# Reading a nanobody interface on a plasmid stabilization protein

The target was a plasmid stabilization system protein from Pseudomonadota: MRLLWRPSAEEDRRAIFLYIATDNIAAAEALDDRIASCARQLLDFPGSGREGRISNTRELVIPGTRYLIVYSASQETTEIIRVLHTAQKWPPDEDSPEN

The starting binder was a nanobody: QVQLVESGGGLVQVGGSLRLSCVVSGSIDSYDSMGWYRQAPGKRREMVADISSSGSPLYAGSVKGRFTISRDNAKKTSYLQMNNVKPEDTGVYYCRLFGDRGYWGQGTQVTVSS

Predicted structure:
């Protein structure tokens, strides 16, 4: 069982950290550690999230935050697709790149 | 065990240039972003630049156009080219790696003499 971060999720994680770190780097560190920890726990508990708005995905709200993880899980891998603020538009428009 | 070691710091005159390096030892997961942060005495650590595993850079507004971040994945190294440095660039520069948790280096001192 492997944990994979899609390039889009890597970019989300980076953008969230940088946004918060502008005002408070300690808070940015704490949130990023929590994002990473929650993603890891999906290896053991892939059903923790709710059924996602996109077919064959699930969504896990990160406790105590306004962020969620969009992921997919198979017998061999858990793939982190996006990390989004709950105010962000999801899914994207049909004409938008998925990546 | 992942370790990050910065080098290349030192004394540089206002308007001068300096190149910092951060070497990662140990196993790192694919697609990890690397970044550079700085801390002046008595101030909080602030972001300077970050570069994705695919080479997409981001910069703080205060350094955009003067600093360039790059990486060499084969050498597990990130670089920060500092040009046209200013007194406010003085501080300890830390590299950061995103991974299964955040990793920080020990820091390298940059001092801009006026």
């Amino acid at each position: 069982m492997r944990l994979l971060w899609r390039p889009s999720a890597e970019e989300d994680r980076r953008a969230i950290f940088l946004y918060i770190a502008t005002d408070n780097i300690a808070a940015a560190e704490a949130l990023d550690d929590r994002i990473a920890s929650c993603a890891r726990q999906l290896l053991d508990f892939p059903g923790s999230g709710r059924e996602g708005r996109i077919s064959n995905t699930r969504e896990l709200v990160i406790p105590g935050t306004r962020y969620l993880i969009v992921y997919s899980a198979s017998q061999e891998t858990t793939e982190i697709i996006r990390v989004l603020h709950t105010a962000q538009k999801w899914p994207p428009d049909e004409d938008s790149p998925e990546n | 065990q992942v370790q990050l070691v910065e080098s290349g710091g030192g004394l540089v005159q206002v308007g001068g240039s300096l190149r910092l390096s951060c070497v990662v030892s140990g196993s790192i997961d694919s697609y990890d972003s690397m970044g550079w942060y700085r801390q002046a005495p008595g101030k909080r650590r602030e972001m300077v630049a970050d570069i994705s595993s695919s080479g997409s850079p981001l910069y703080a507004g205060s350094v955009k156009g003067r600093f360039t971040i790059s990486r060499d994945n084969a050498k597990k190294t990130s670089y920060l080219q500092m040009n046209n440095v200013k007194p406010e660039d003085t501080g300890v520069y830390y590299c950061r790696l995103f991974g299964d948790r955040g990793y920080w280096g020990q820091g390298t001192q940059v001092t801009v003499s006026s």

The site was mostly helical, with target E10, R13 and R14 leading into a hydrophobic patch at F17 and L18. Beyond lay the loop residue I25, the acidic E29, D32 and D33, and then R40, while W5 sat on a nearby strand. The nanobody met this surface with its CDR loops and framework side chains, numbered here sequentially along the chain.

All structures and changes in binding came from computation, not measurement. Each step edited the best design so far, called the template. Edited residues always belong to the binder.

## Around target R14 and the acidic patch

The first step combined L58D and R96Y. In CDR2, L58 had packed on target R14, while R96 in CDR3 had rested on target F17 and formed a salt bridge with target D32. Under these edits, the interface was predicted to become much weaker. The variant could not be placed reliably, so any explanation is tentative, but it had given up both a hydrophobic contact and a charge pair.

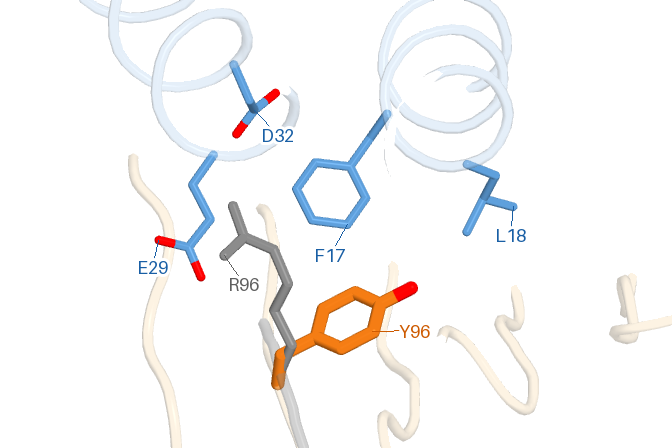
R96Y laid onto the template's pose near target F17, L18, E29 and D32, with the old side chain gray, the new one orange and target residues blue. The close-ups each come from a single predicted structure, whose polar contacts are dashed; the description keeps to bonds found in a majority of the models.

Next came S33Y and L58W. S33 in CDR1 had hydrogen bonded to target E10, and L58 had lain against target R14. Computed against the template, the outcome was flat for binding. Y33 packed on target E10, E11 and R14, and W58 stayed on R14. Lost hydrogen bonds to E10, including one from the binder's S53 backbone, may have offset the added packing.

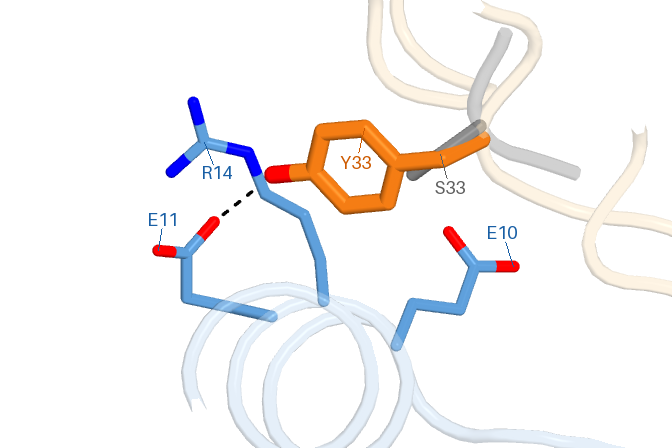
S33Y with target E10, E11 and R14.

S56A and G102R changed residues that had bonded through their backbones, to target R14 and D33 respectively. Together, they appeared to disfavor predicted binding. A56 kept its bond, and R102 formed salt bridges with target D32 and D33. However, binder R96 lost its own bridge to D32, and bonds to target E10 fell away. The new arginine may simply have competed with the old one.

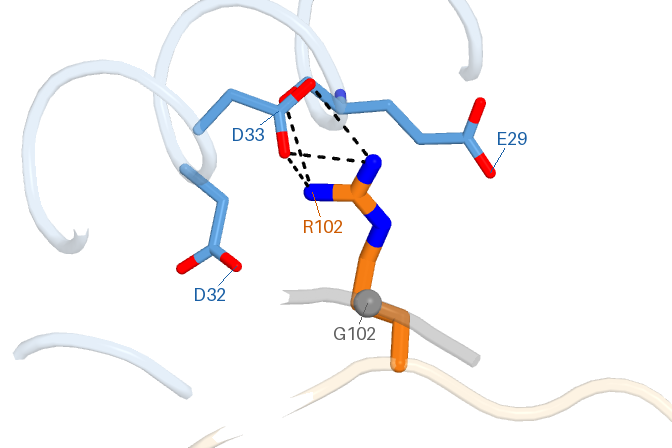
G102R with target E29, D32 and D33.

D50E lengthened the CDR2 side chain paired with target R14, and G99P replaced a CDR3 glycine whose backbone had bonded to target R13. The modelled interface became far weaker, and no dependable pose emerged. Proline restricts the backbone and lacks an amide hydrogen, while glutamate moves the charge outward, so either could have been responsible.

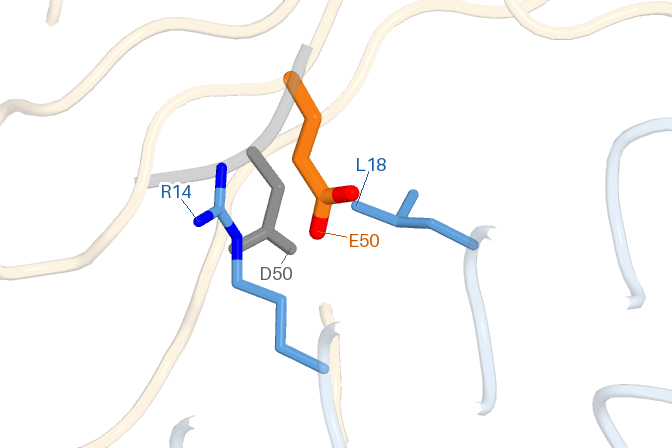
D50E with target R14 and L18.

The following step paired D32G with L58I. The binder's D32, in CDR1, had only grazed target E10, and L58 had packed on target R14. The computed outcome was strongly positive for binding, and this variant became the template. The contacts explained little: G32 remained marginal, I58 still packed on R14, and binder S33 even lost a hydrogen bond to E10. Removing an acid near E10 may have eased repulsion, or isoleucine may have suited the strand, but neither edit was tested alone.

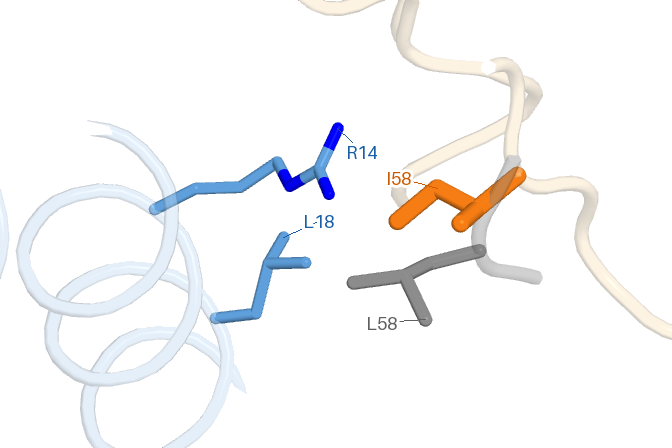
L58I with target R14 and L18.

## The loops facing target E10, R13 and R40

With G32 and I58 in place, S30D and F98W followed. S30 in CDR1 had brushed target W5, whereas F98 in CDR3 had packed among target R13, R14, F17 and D32. The pair appeared to disfavor predicted binding heavily. D30 only skimmed target L3 and L4. W98 kept the same partners, but binder D100 lost its packing on target R40 and G102 its bond to target D33, suggesting that the larger ring had shifted CDR3.

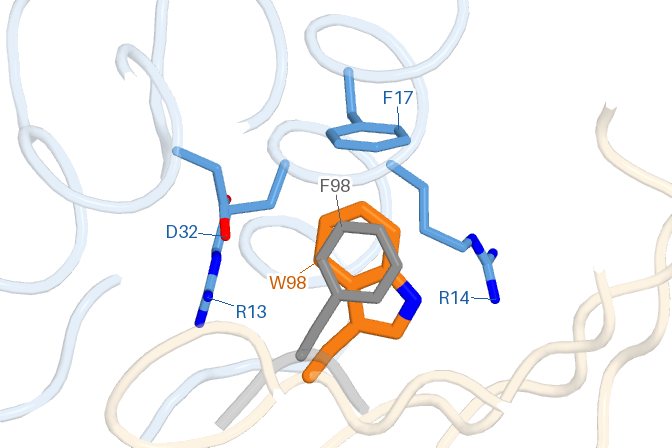
F98W with target R13, R14, F17 and D32.

S53D and G99H altered the CDR2 serine hydrogen bonded to target E10 and the glycine bonded to target R13. Under them, the interface was expected to weaken greatly. D53 made no lasting contact, H99 hardly reached R13, and binder Y37 and M47 slipped off target L18. An aspartate facing E10 was probably repelled, and histidine may not have fitted where glycine had.

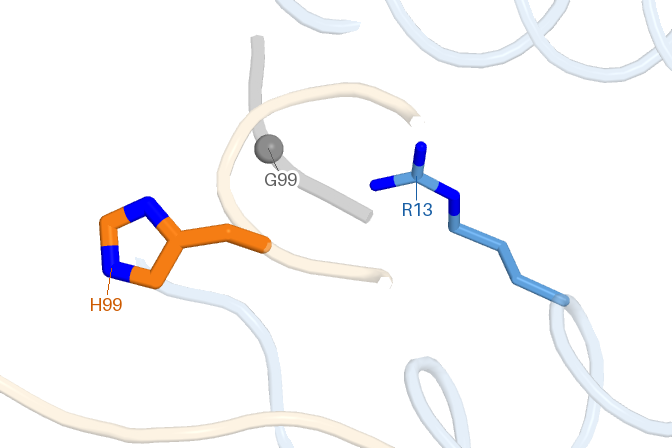
G99H with target R13.

S33Y returned, this time with D100E. In this template, S33 had only lightly touched target E10 and R14, and D100 had packed on target R40. The computed outcome was essentially level. Y33 packed on target E10, E11 and R14 and hydrogen bonded to E11, while the E100 backbone bonded to R40. Binder S53 again lost its backbone bond to E10, and R44 lost one to target T22, so gains and losses seemed to cancel.

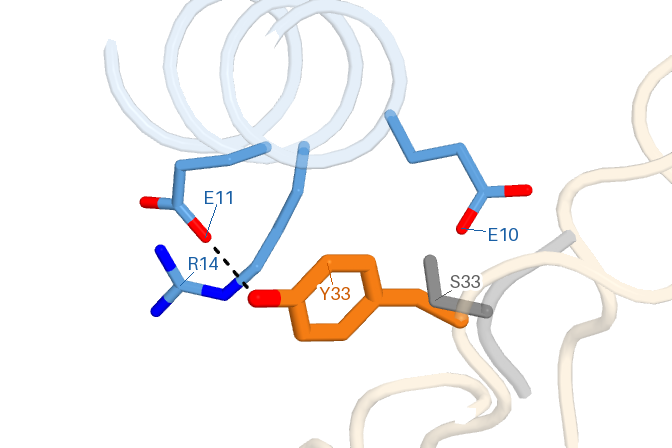
S33Y with target E10, E11 and R14.

S53Y and D100W put aromatic rings in place of the residues meeting target E10 and R40. Taken together, they appeared strongly unfavorable for predicted binding. W100 reached target L3, R40 and L43, but Y53 found no stable partner, and the binder's Y37 and G102 lost contacts with target L18 and D33. New packing at the rim evidently did not repay the losses nearer the center.

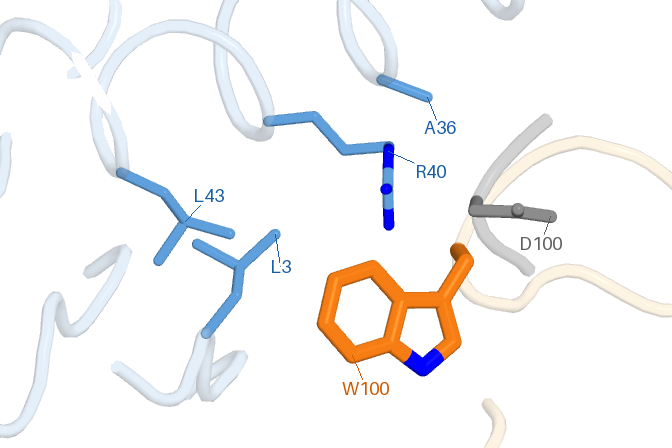
D100W with target L3, A36, R40 and L43.

Then came S30R and D100P, at the serine beside target W5 and the aspartate against target R40. The interface was predicted to become much weaker. R30 formed a salt bridge with target E10 and bonded to the W5 backbone, and the P100 backbone bonded to R40. Yet binder Y37 and M47 both left target L18, suggesting that the nanobody had shifted at the expense of its hydrophobic seat.

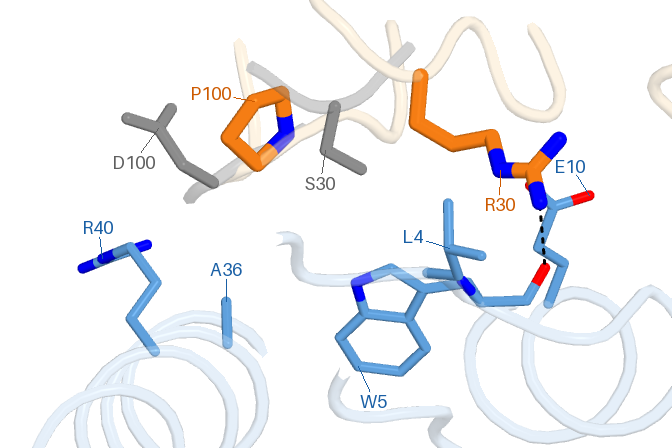
S30R and D100P with target L4, W5, E10, A36 and R40.

G99Q and D100Y changed the neighboring CDR3 residues that had met target R13 and R40. Against the template, the computed result was sharply negative. Q99 kept the backbone bond, and Y100 packed on R40 and bonded to it. Elsewhere, binder Y37, I58 and G102 lost contacts with target L18, R14 and D33. A side chain at 99 may have strained the loop, although the acid at 100 was also gone.

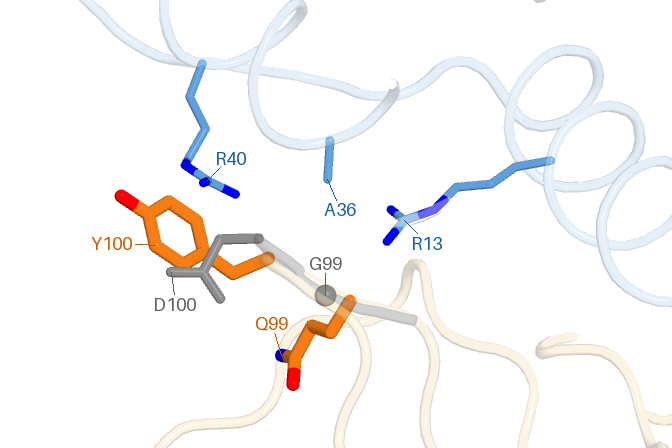
D100Y and G99Q with target R13, A36 and R40.

## The contact with target F17 and D32

I51R and R96F replaced a CDR2 residue that had scarcely met target R14 and the arginine spanning target F17 and D32. The combination appeared to disfavor predicted binding severely. R51 made no steady contact, and F96 kept the F17 packing without the salt bridge. Contacts with target E10, R14 and R40 also thinned. Packing alone seemed a poor substitute at 96, though arginine at the normally inward-facing position 51 could also have hurt.

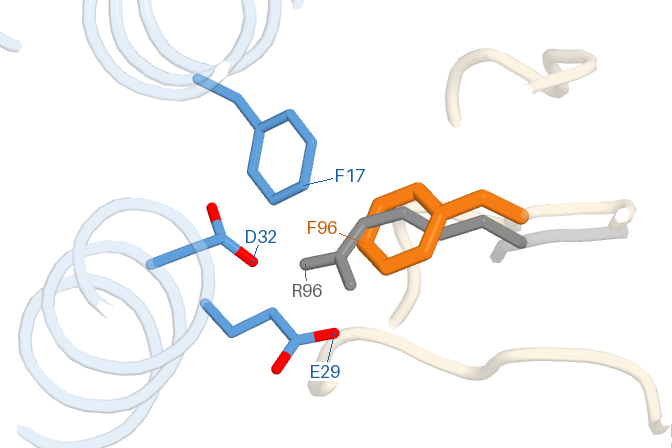
R96F with target F17, E29 and D32.

R96L and G99Q revisited that arginine and the glycine bonded to target R13. Under this pair, the modelled interface became far weaker, and its geometry was too uncertain to read. Like tyrosine and phenylalanine, leucine could not pair with target D32, which pointed to a need for positive charge, but the loss of glycine was an equally plausible cause.

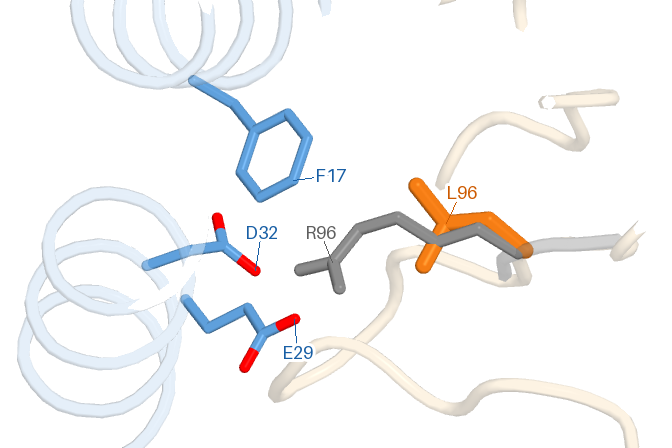
R96L laid onto the template's pose near target F17, E29 and D32.

## CDR2 and the edges of the site

S30M and D100Y enlarged the residues beside target W5 and against target R40. The computed outcome was negative for binding. M30 packed on target W5 and E10, and Y100 on R40, but the backbone bonds from binder S53 to target E10 and from G102 to target D33 disappeared. The extra bulk may have nudged both loops out of position.

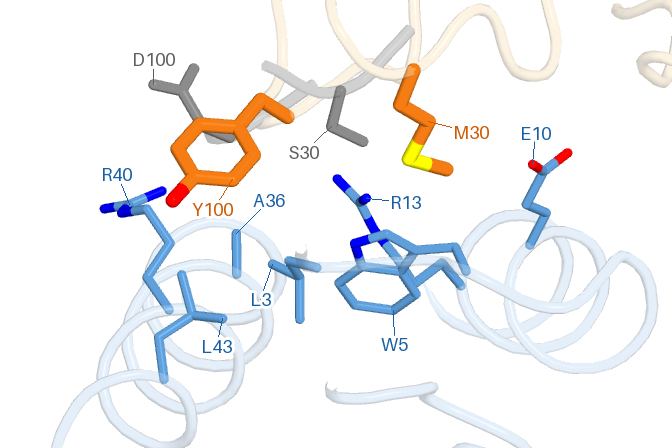
D100Y and S30M with target L3, W5, E10, R13, A36, R40 and L43.

S52P and S56N concerned CDR2 serines with only glancing contacts, both with target R14 and S52 also with E10. Together, they appeared neutral for predicted binding. P52 stayed marginal and N56 made no persistent contact, so there was probably little to gain or lose.

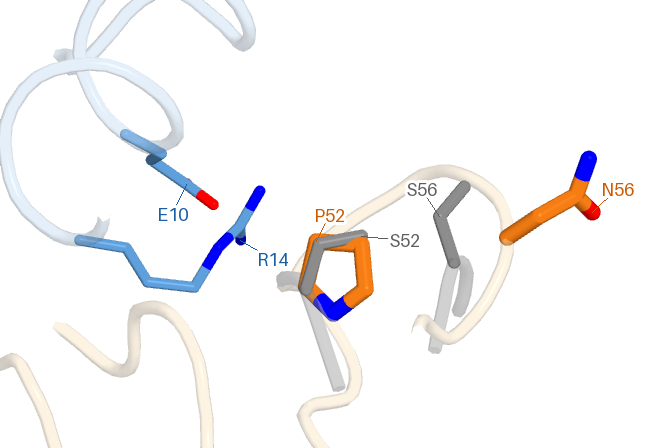
S52P and S56N with target E10 and R14.

S56G and G102V changed the serine near target R14 and the glycine bonded to target D33. The interface was expected to become much weaker. G56 gained a backbone bond to R14, and V102 packed on target F17 and D32 but lost the D33 bond. Contacts with target E10, L18 and T22 also dropped out. As with arginine, a side chain at 102 may have crowded the loop's close approach.

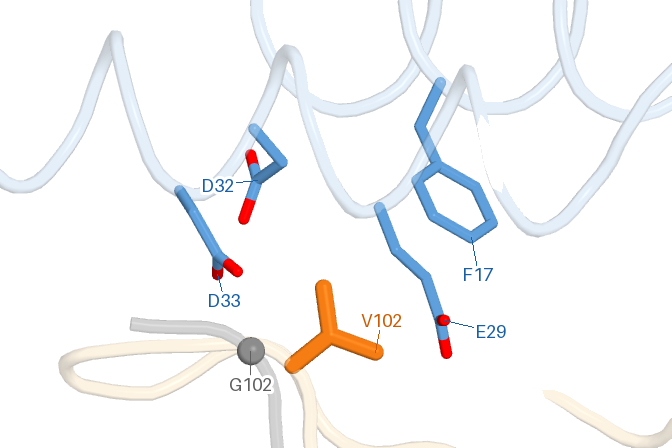
G102V with target F17, E29, D32 and D33.

D50Q and I58Y altered two residues packed on target R14, of which D50 also supplied a salt bridge. The computed comparison came out negative. Q50 offered a neutral hydrogen bond instead, Y58 spread over target E11 and R14, and binder Y37 lost target L18. Since tryptophan at 58 had seemed tolerable, the lost charge pair was the likelier cause.

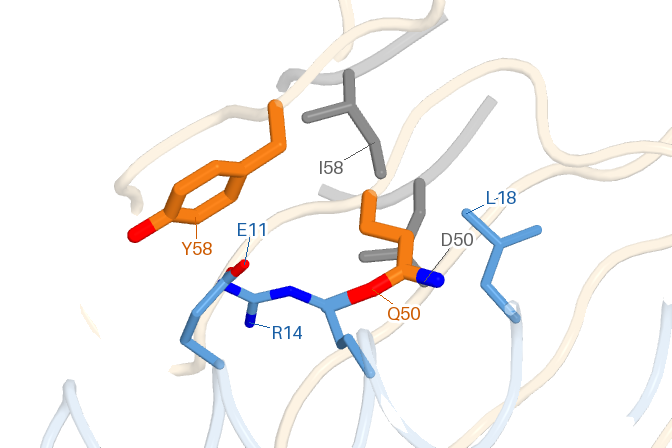
I58Y and D50Q with target E11, R14 and L18.

S53N came with R101G. S53 had bonded to target E10, while R101 in CDR3 had only skirted target R13, D33 and A36. The pair appeared to disfavor predicted binding greatly. N53 lost the hydrogen bonds and G101 remained peripheral. Serine's short hydroxyl may have fitted E10 especially well, though removing R101 also took away a positive charge near the target's acids.

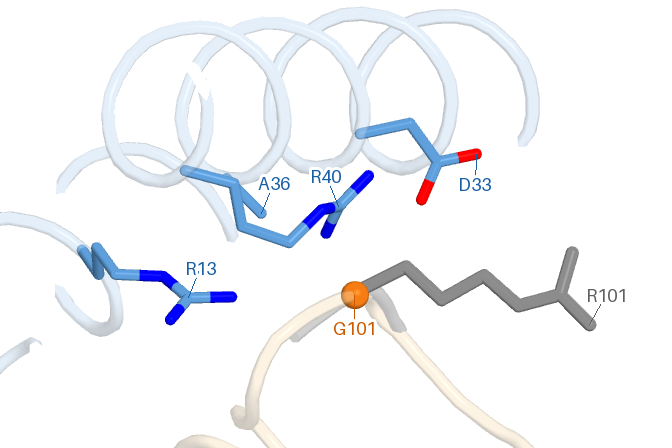
R101G with target R13, D33, A36 and R40.

S30Y and S52A replaced serines that had made only faint contact, the first with target W5 and the second with target E10 and R14. Under these edits, the interface was predicted to become stronger, and both were kept. Y30 packed on W5 and hydrogen bonded to E10, while A52 stayed marginal and binder D100 lost its packing on target R40. Tyrosine plausibly served two partners without disturbing the center, although A52 may have contributed.

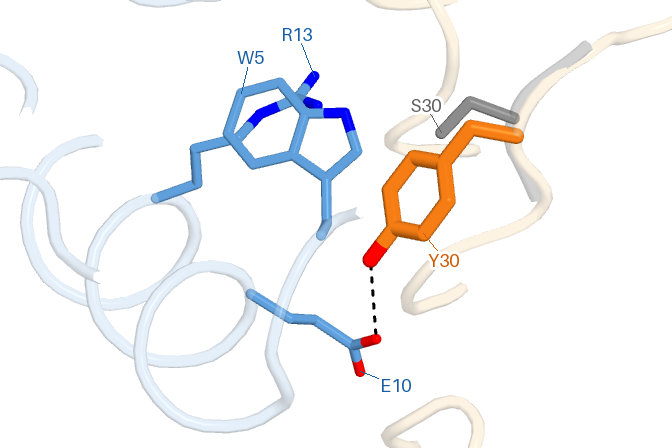
S30Y with target W5, E10 and R13.

## What the target asks of a binder

The best design carried S30Y, D32G, S52A and L58I, and its confidently modelled interface was predicted to be far better than the starting one: QVQLVESGGGLVQVGGSLRLSCVVSGSIDYYGSMGWYRQAPGKRREMVADIASSGSPIYAGSVKGRFTISRDNAKKTSYLQMNNVKPEDTGVYYCRLFGDRGYWGQGTQVTVSS

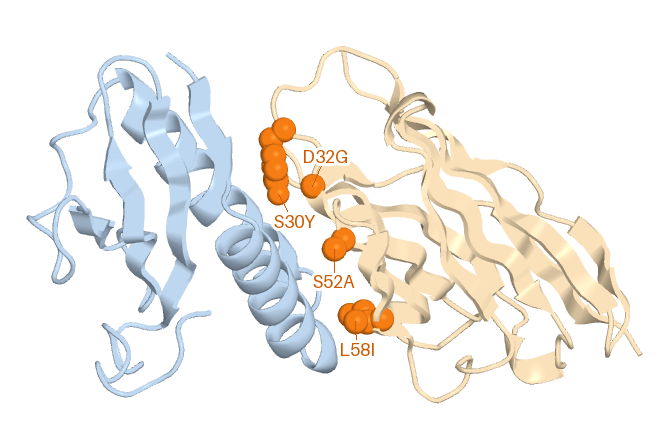
The final complex, with the target pale blue, the binder pale orange and side chains that differ from the start as orange spheres.

The predictions favor keeping the hydrophobic center intact. Binder Y37, M47, R45 and W104, none of them edited, covered target F17, L18 and I25, with F98 packed alongside. Around that center, they favor a short acid at binder position 50 for target R14, arginine at 96 for target F17 and D32, and serine at 53 for target E10. Glycines at 99 and 102 seem best suited to the backbone bonds with target R13 and D33. An acid is the safest choice at 100, near target R40, which also paired with binder D29 in the final model.

The computed gains came from modest edits at the margins: glycine at 32 with isoleucine at 58, then tyrosine at 30 with alanine at 52. Because edits always came in pairs, these preferences remain inferences. The predictions argue against acids facing target E10, extra bulk in CDR3, and any new contact that costs the existing salt bridges, backbone bonds or packing on target L18.